Mutations in an antibody Fv designed against Spx

The target is the transcriptional regulator Spx from Lactococcus.

Target sequence: MIRLYYDLRNSSSRKAIEWFKSMNIEISIKRIQSITRGELLHALYLSDDGFTAILKGKAGNDIERMKNEVQQMNFSEAVDFILVHTELLKVPIILDENKLMIGFNSEEIRKFTSRAYRRLEV

Starting heavy and light variable domains, each numbered sequentially: VH: EVQLVQSGAEVKKPGASVKVSCKASGYSLVFGTSHWVRQAPGQGLEWIGYIDLSEGTTTYRRKFQGRVTMTADTSTSTVYMELSSLRSEDTAVYYCARTSKENYALAYWGQGTLVTVSS VL: DVQVTQSPSSLSASVGDRVTITCRSSQSVNDLEGKSFLSWYLHKPGKAPQLLIYEASTRASGVPDRFSGSGSGTDFTLTISSLQPEDFATYYCQQLSEDQDTFGQGTKVEIK

Co-folded model of the target and the binder:
Amino acid sequence: MIRLYYDLRNSSSRKAIEWFKSMNIEISIKRIQSITRGELLHALYLSDDGFTAILKGKAGNDIERMKNEVQQMNFSEAVDFILVHTELLKVPIILDENKLMIGFNSEEIRKFTSRAYRRLEV
Amino acid sequence: EVQLVQSGAEVKKPGASVKVSCKASGYSLVFGTSHWVRQAPGQGLEWIGYIDLSEGTTTYRRKFQGRVTMTADTSTSTVYMELSSLRSEDTAVYYCARTSKENYALAYWGQGTLVTVSS
Amino acid sequence: DVQVTQSPSSLSASVGDRVTITCRSSQSVNDLEGKSFLSWYLHKPGKAPQLLIYEASTRASGVPDRFSGSGSGTDFTLTISSLQPEDFATYYCQQLSEDQDTFGQGTKVEIK
């Protein structure tokens, strides 16, 4: 099951949701604030760059300061800190059992289609 | 403790611009969004727009598009709203407000800034 | 654009009365999870507005139990179960489901 964690005021989140709707692909849609420890761990497991992949980039001094604090924490402390400060997370976070996409990319999002569909398009 | 402290009252002539500041303490500007809301004499609350520093975006009510600019200075924890081409109808108390981390409602409000536009 | 209309525009009431204020939007204010992004505020002259209710029915921190919100989609109600002297104010609803946030026109609650 594909799960999408979004923010209401984020345009990439809206674009991703609209794409899945247009493709008639059913997804589970939840607010980023409702992400569980288990789902955050799953996203980190699927990522190539761990926290760097899932945390917001340039957003101002306070975000950078908190990211630097996370780097000083052990893994469990960092996860717990992020769960309290979900505004640090990039949105949308889109995952299933073995695939992860962060943000919206019109080519990358296609990896959530069936293999049969992708073959017919080629 | 979250506090929002706004700049003092302003008196302007029609056609001028005004820039109102809102200094935040106890909470980083990058968490949540910063909004501006006004109330003209005898009128209700009117939403003007917001700035979202974590996304790097602004959104303005359509009637203010082209006349309003919202900016921020994260080093001083201050957001600004500038309204140009002032008219007498722009006479109002201008509030800054912020969302909390948990929801999109306006949990924190500044004390208000009276802007008077008179000829 | 989403329009939001409050009813009544004003009312007179006594301490201890049950007060009901309605808010109707021209479009559903539900998000994709079915939560209704409708907030209620209290505003007194010379003071900043105060958040009472968010997400249609959740009381903000420190708001007394006599305030309750209900409804979903397009129709919402703020109820004050037993009006207190400090509750005489103007009440506003606000929708948050679009790129354009909108306040209702307000409901003034006055002493009878």

All structures and effects on binding described here come from computation, not measurement.

The first candidate, light Asp31→Tyr in CDR-L1, wins on predicted affinity by a wide margin over the starting sequence. The starting antibody cannot be placed reliably on Spx, whereas the mutant can. The tyrosine makes no consistent contact with the target, so direct contacts do not explain the gain. The mutation is kept, and this candidate becomes the parent sequence.

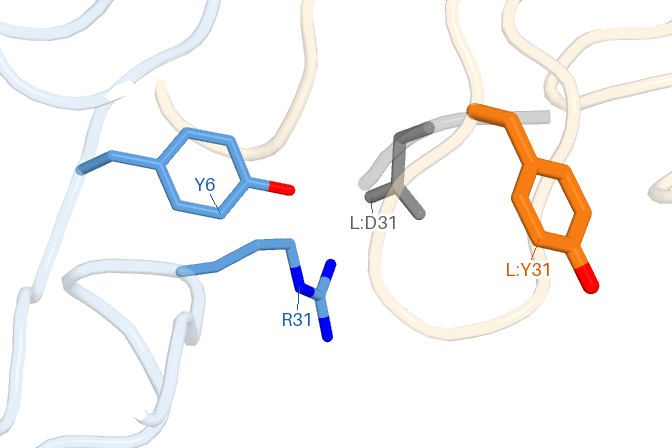
Light Asp31→Tyr is shown near target Tyr6 and Arg31, with the old side chain gray, the new one orange and target residues blue. Dashes in these pictures mark polar contacts in a single prediction; only those that persist from model to model count as bonds in the text.

If the parent sequence acquires light Leu96→Arg, the complex is expected to be far less stable. The leucine, in CDR-L3, rests against target Leu8 and Arg9, and with arginine no reliable binding mode emerges. A positive charge probably sits poorly between a hydrophobic side chain and another arginine. Leucine stays.

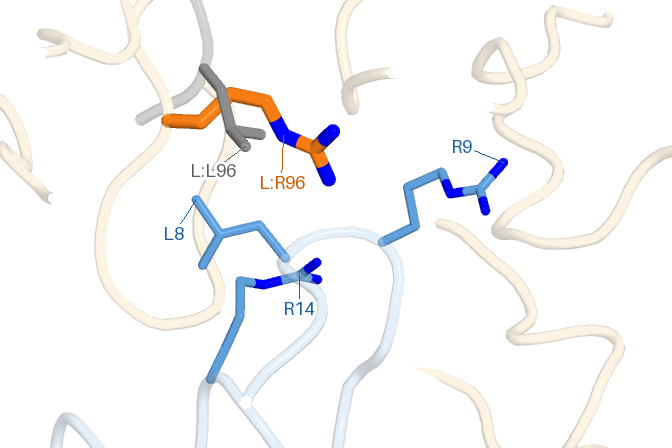
Light Leu96→Arg is shown with target Leu8, Arg9 and Arg14.

The light Glu33→Met change badly hurts predicted binding. This CDR-L1 glutamate hydrogen-bonds to target Tyr6 and the backbone of target Arg31, and lies against target Ile29 and Lys30. Methionine has a similar reach but leaves the antibody's placement uncertain, which suggests that the site needs the carboxylate's polar interactions. The mutation is dropped.

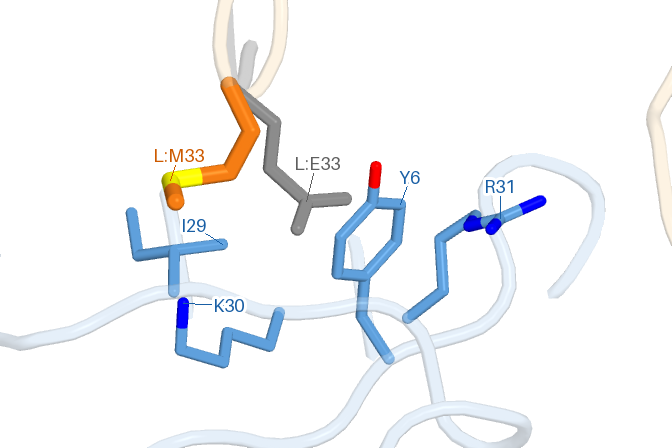
Light Glu33→Met is laid onto the parent's pose, with target Tyr6, Ile29, Lys30 and Arg31.

Heavy Asp52→Ser strengthens modelled binding to the target. The aspartate, in CDR-H2, only grazes target Arg9, Asn10 and Ser11, and the serine has no lasting contact. The antibody shifts, however: heavy Tyr50 meets target Arg9, and heavy Ser54 gains a backbone hydrogen bond with target Lys56. In exchange, heavy Glu55 approaches the like-charged target Asp7, heavy Val30 leaves target Ala59, and heavy Phe31 leaves target Ile63 and Leu88. The benefit plausibly comes from this repositioning. The serine joins light Tyr31 in the parent sequence.

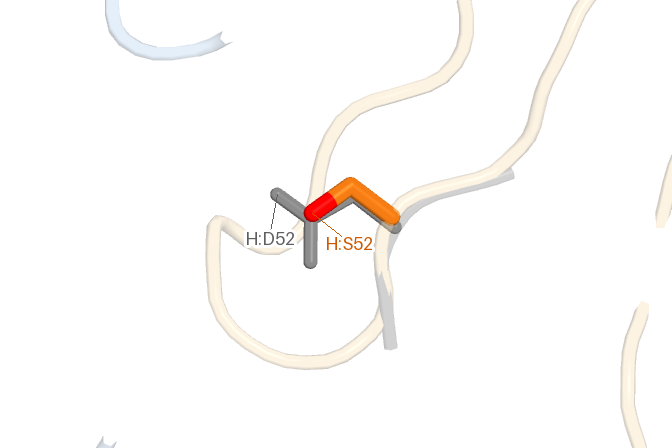
Heavy Asp52→Ser is shown with the old binder laid onto the new pose and no target residue close enough to draw.

The light Asp101→Trp candidate is predicted to perform worse than the parent sequence. The CDR-L3 aspartate forms a salt bridge with target Arg9, which the tryptophan hardly reaches despite its size. Heavy Thr33 picks up a contact with that arginine, but this apparently cannot replace the charge pair. Aspartate is retained.

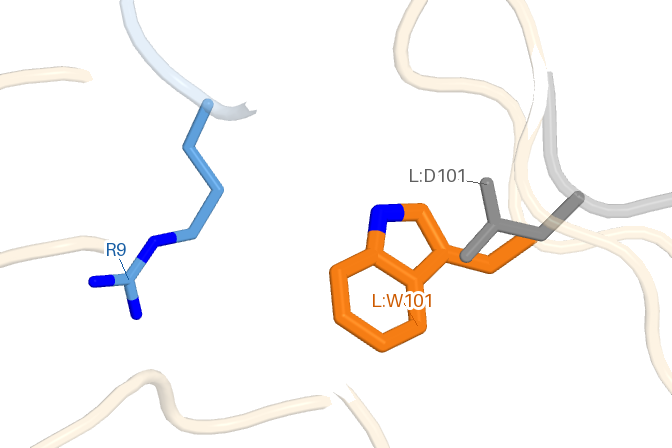
Light Asp101→Trp is shown with target Arg9.

Against the parent sequence, heavy Ser54→Asp loses on computed affinity. This CDR-H2 position trades its backbone hydrogen bond with target Lys56 for packing and a salt bridge with the same lysine. The new carboxylate also lies near target Asp7, and heavy Glu55 loses its own bridge to the lysine. The likely lesson is that a second acid competes for one partner in a patch that already holds negative charge. Serine stays.

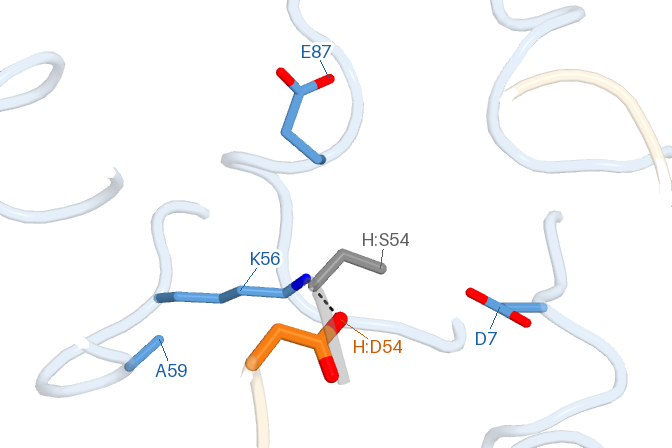
Heavy Ser54→Asp is shown with target Asp7, Lys56, Ala59 and Glu87.

With heavy Tyr104→Met, the modelled complex is much less stable. The CDR-H3 tyrosine lies against target Leu8 and Arg9 and hydrogen-bonds to target Asp7 and the backbone of target Leu8. Methionine preserves the packing but makes neither bond, and heavy Ser54 also loses its bond to target Lys56. Hydrophobic contact alone seems insufficient here, and tyrosine is kept.

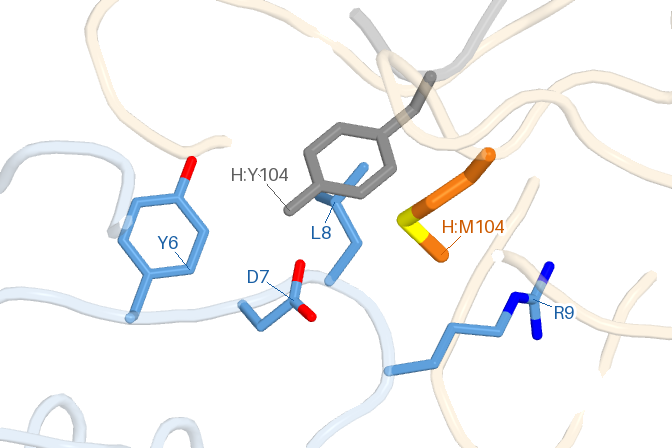
Heavy Tyr104→Met is shown with target Tyr6, Asp7, Leu8 and Arg9.

The light Lys35→Leu change hurts predicted binding. The CDR-L1 lysine sits near the like charge of target Arg31, and leucine removes that apparent repulsion while just brushing the arginine. Yet hydrogen bonds vanish elsewhere, between heavy Tyr104 and target Asp7 and between light Glu33 and target Tyr6. The lysine may help to position its neighbours, and it remains.

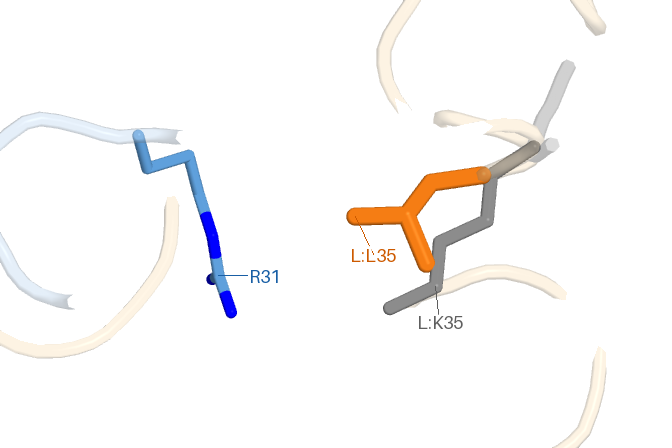
Light Lys35→Leu is shown with target Arg31.

Heavy Tyr50→Ser greatly weakens computed binding. The CDR-H2 tyrosine presses against target Arg9, whereas the short serine finds no regular partner. Heavy Lys101 also loses a hydrogen bond to the backbone of target Val84. The ring probably gives the arginine a broad surface to lie on, which serine cannot supply. The mutation is discarded.

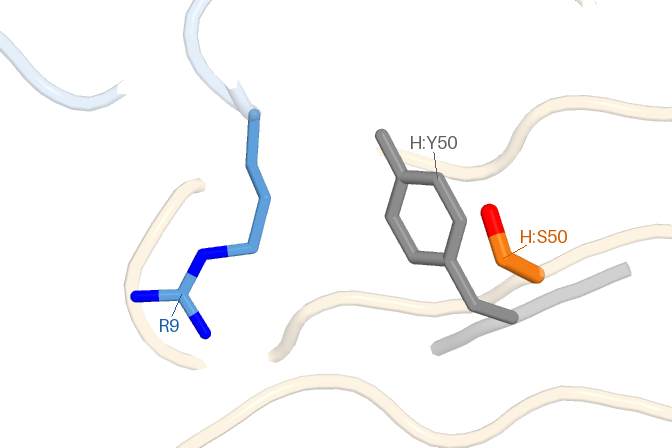
Heavy Tyr50→Ser is shown with target Arg9.

The light Glu33→Asp candidate is expected to perform worse than the parent sequence. In the current parent, the glutamate hydrogen-bonds to target Tyr6, contacts target Tyr6 and Lys30, and forms a salt bridge with target Arg31. Aspartate keeps the interactions with the tyrosine and touches target Ile29, but the bridge disappears and the antibody shifts. Together with the methionine result, this suggests that both charge and length matter. Glutamate stays.

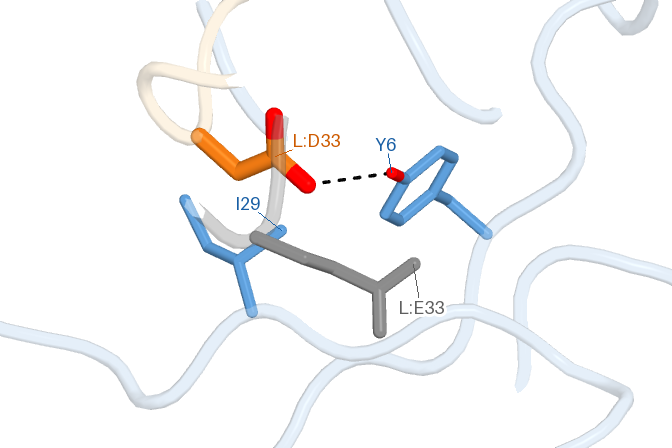
Light Glu33→Asp is shown with target Tyr6 and Ile29, the old binder laid onto the new pose.

Light Phe37→Leu roughly ties with the parent sequence on predicted affinity. The CDR-L1 phenylalanine leans on target Leu8, which the smaller leucine only skims. Heavy Tyr104 loses its hydrogen bond to target Asp7, while heavy Thr57 gains one to the backbone of target Arg9, so losses and gains may offset each other. The parent sequence is unchanged.

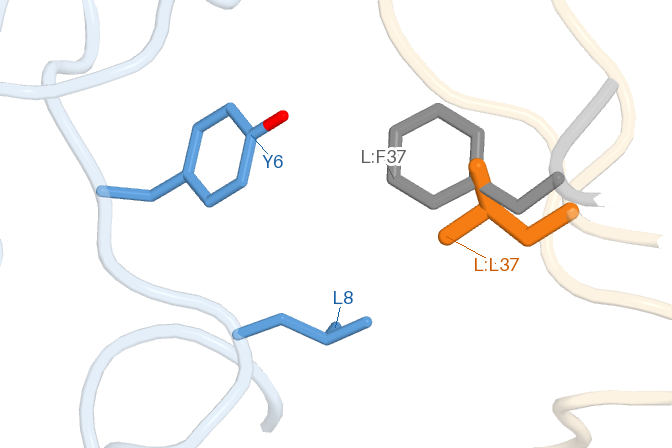
Light Phe37→Leu is shown with target Tyr6 and Leu8.

Should the antibody acquire heavy Glu55→Asp, the complex is predicted to be less stable. Despite lying near a like charge, this CDR-H2 glutamate fits against target Asp7, Arg9 and Asn10, hydrogen-bonds to the asparagine and forms a salt bridge with target Lys56. Aspartate sustains none of these contacts, presumably because it is one methylene shorter. Glutamate is retained.

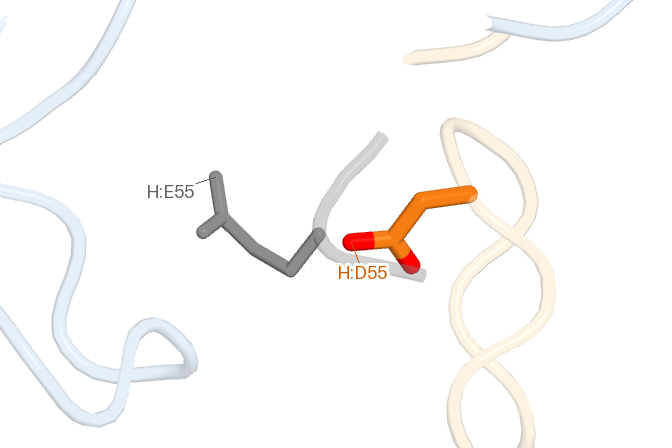
Heavy Glu55→Asp is shown with the old binder laid onto the new pose and no target residue near enough to draw.

The light Glu98→Trp change helps modelled binding. The CDR-L3 glutamate has no persistent partner, whereas tryptophan settles against target Leu8, Ser13, Arg14 and Ile17. Heavy Tyr104 gives up its bond to target Asp7 and its packing with target Arg9, while heavy Thr33 and Thr57 engage that arginine. The large indole probably helps by covering a partly hydrophobic patch where a target loop meets a helix. The mutation enters the parent sequence.

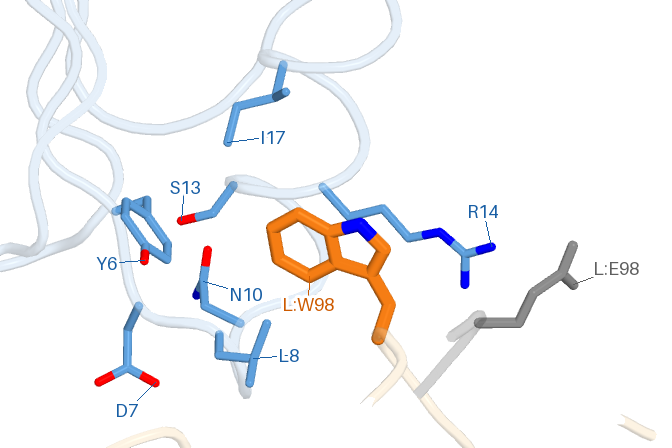
Light Glu98→Trp is shown with target residues including Leu8, Ser13, Arg14 and Ile17.

Light Asp99→Trp weakens predicted binding. This CDR-L3 aspartate forms a salt bridge with target Arg14, and tryptophan merely rests against the same residue. Unlike its neighbour, this position already has a charged partner, and added bulk appears to be a poor trade for it. Aspartate stays.

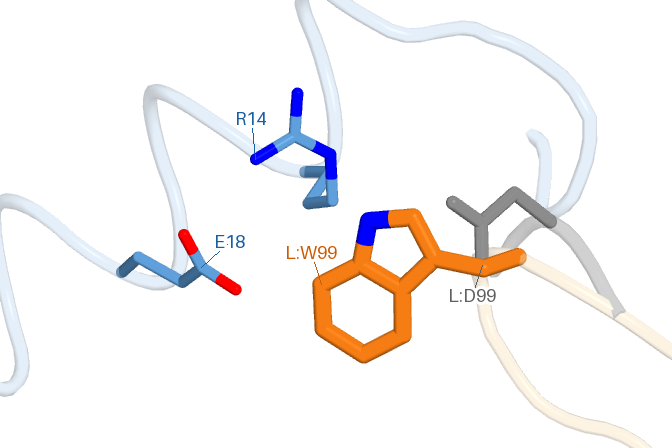
Light Asp99→Trp is shown with target Arg14 and Glu18.

The best candidate overall carries light Asp31→Tyr + heavy Asp52→Ser + light Glu98→Trp. Its interface is modelled with confidence, and it is predicted to bind far better than the starting antibody.

Final sequence: VH: EVQLVQSGAEVKKPGASVKVSCKASGYSLVFGTSHWVRQAPGQGLEWIGYISLSEGTTTYRRKFQGRVTMTADTSTSTVYMELSSLRSEDTAVYYCARTSKENYALAYWGQGTLVTVSS VL: DVQVTQSPSSLSASVGDRVTITCRSSQSVNYLEGKSFLSWYLHKPGKAPQLLIYEASTRASGVPDRFSGSGSGTDFTLTISSLQPEDFATYYCQQLSWDQDTFGQGTKVEIK

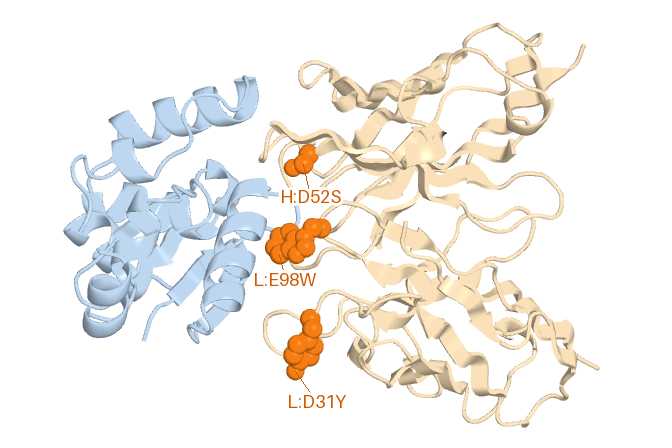
The final complex is shown with Spx pale blue, the antibody pale orange and the side chains that differ from the start as orange spheres.

The predictions favor a binder that surrounds target Leu8 and Arg9 with aromatic and hydrophobic side chains: tyrosines at heavy 50 and 104, leucine at light 96, and a tryptophan at light 98 that extends to the adjoining helix. Light 37 accepts phenylalanine or leucine. They also favor acids matched to the target's basic residues, with light Asp101 at target Arg9, light Asp99 at target Arg14, and the longer glutamate at light 33 and heavy 55 to reach target Arg31 and Lys56, respectively. Light Tyr31, light Lys35 and heavy Ser52 are preferred for reasons that appear indirect. The changes to avoid are shortening those glutamates, replacing paired acids with hydrophobic residues, removing either heavy-chain tyrosine ring, and adding a charge beside a like one on the target at light 96 or heavy 54.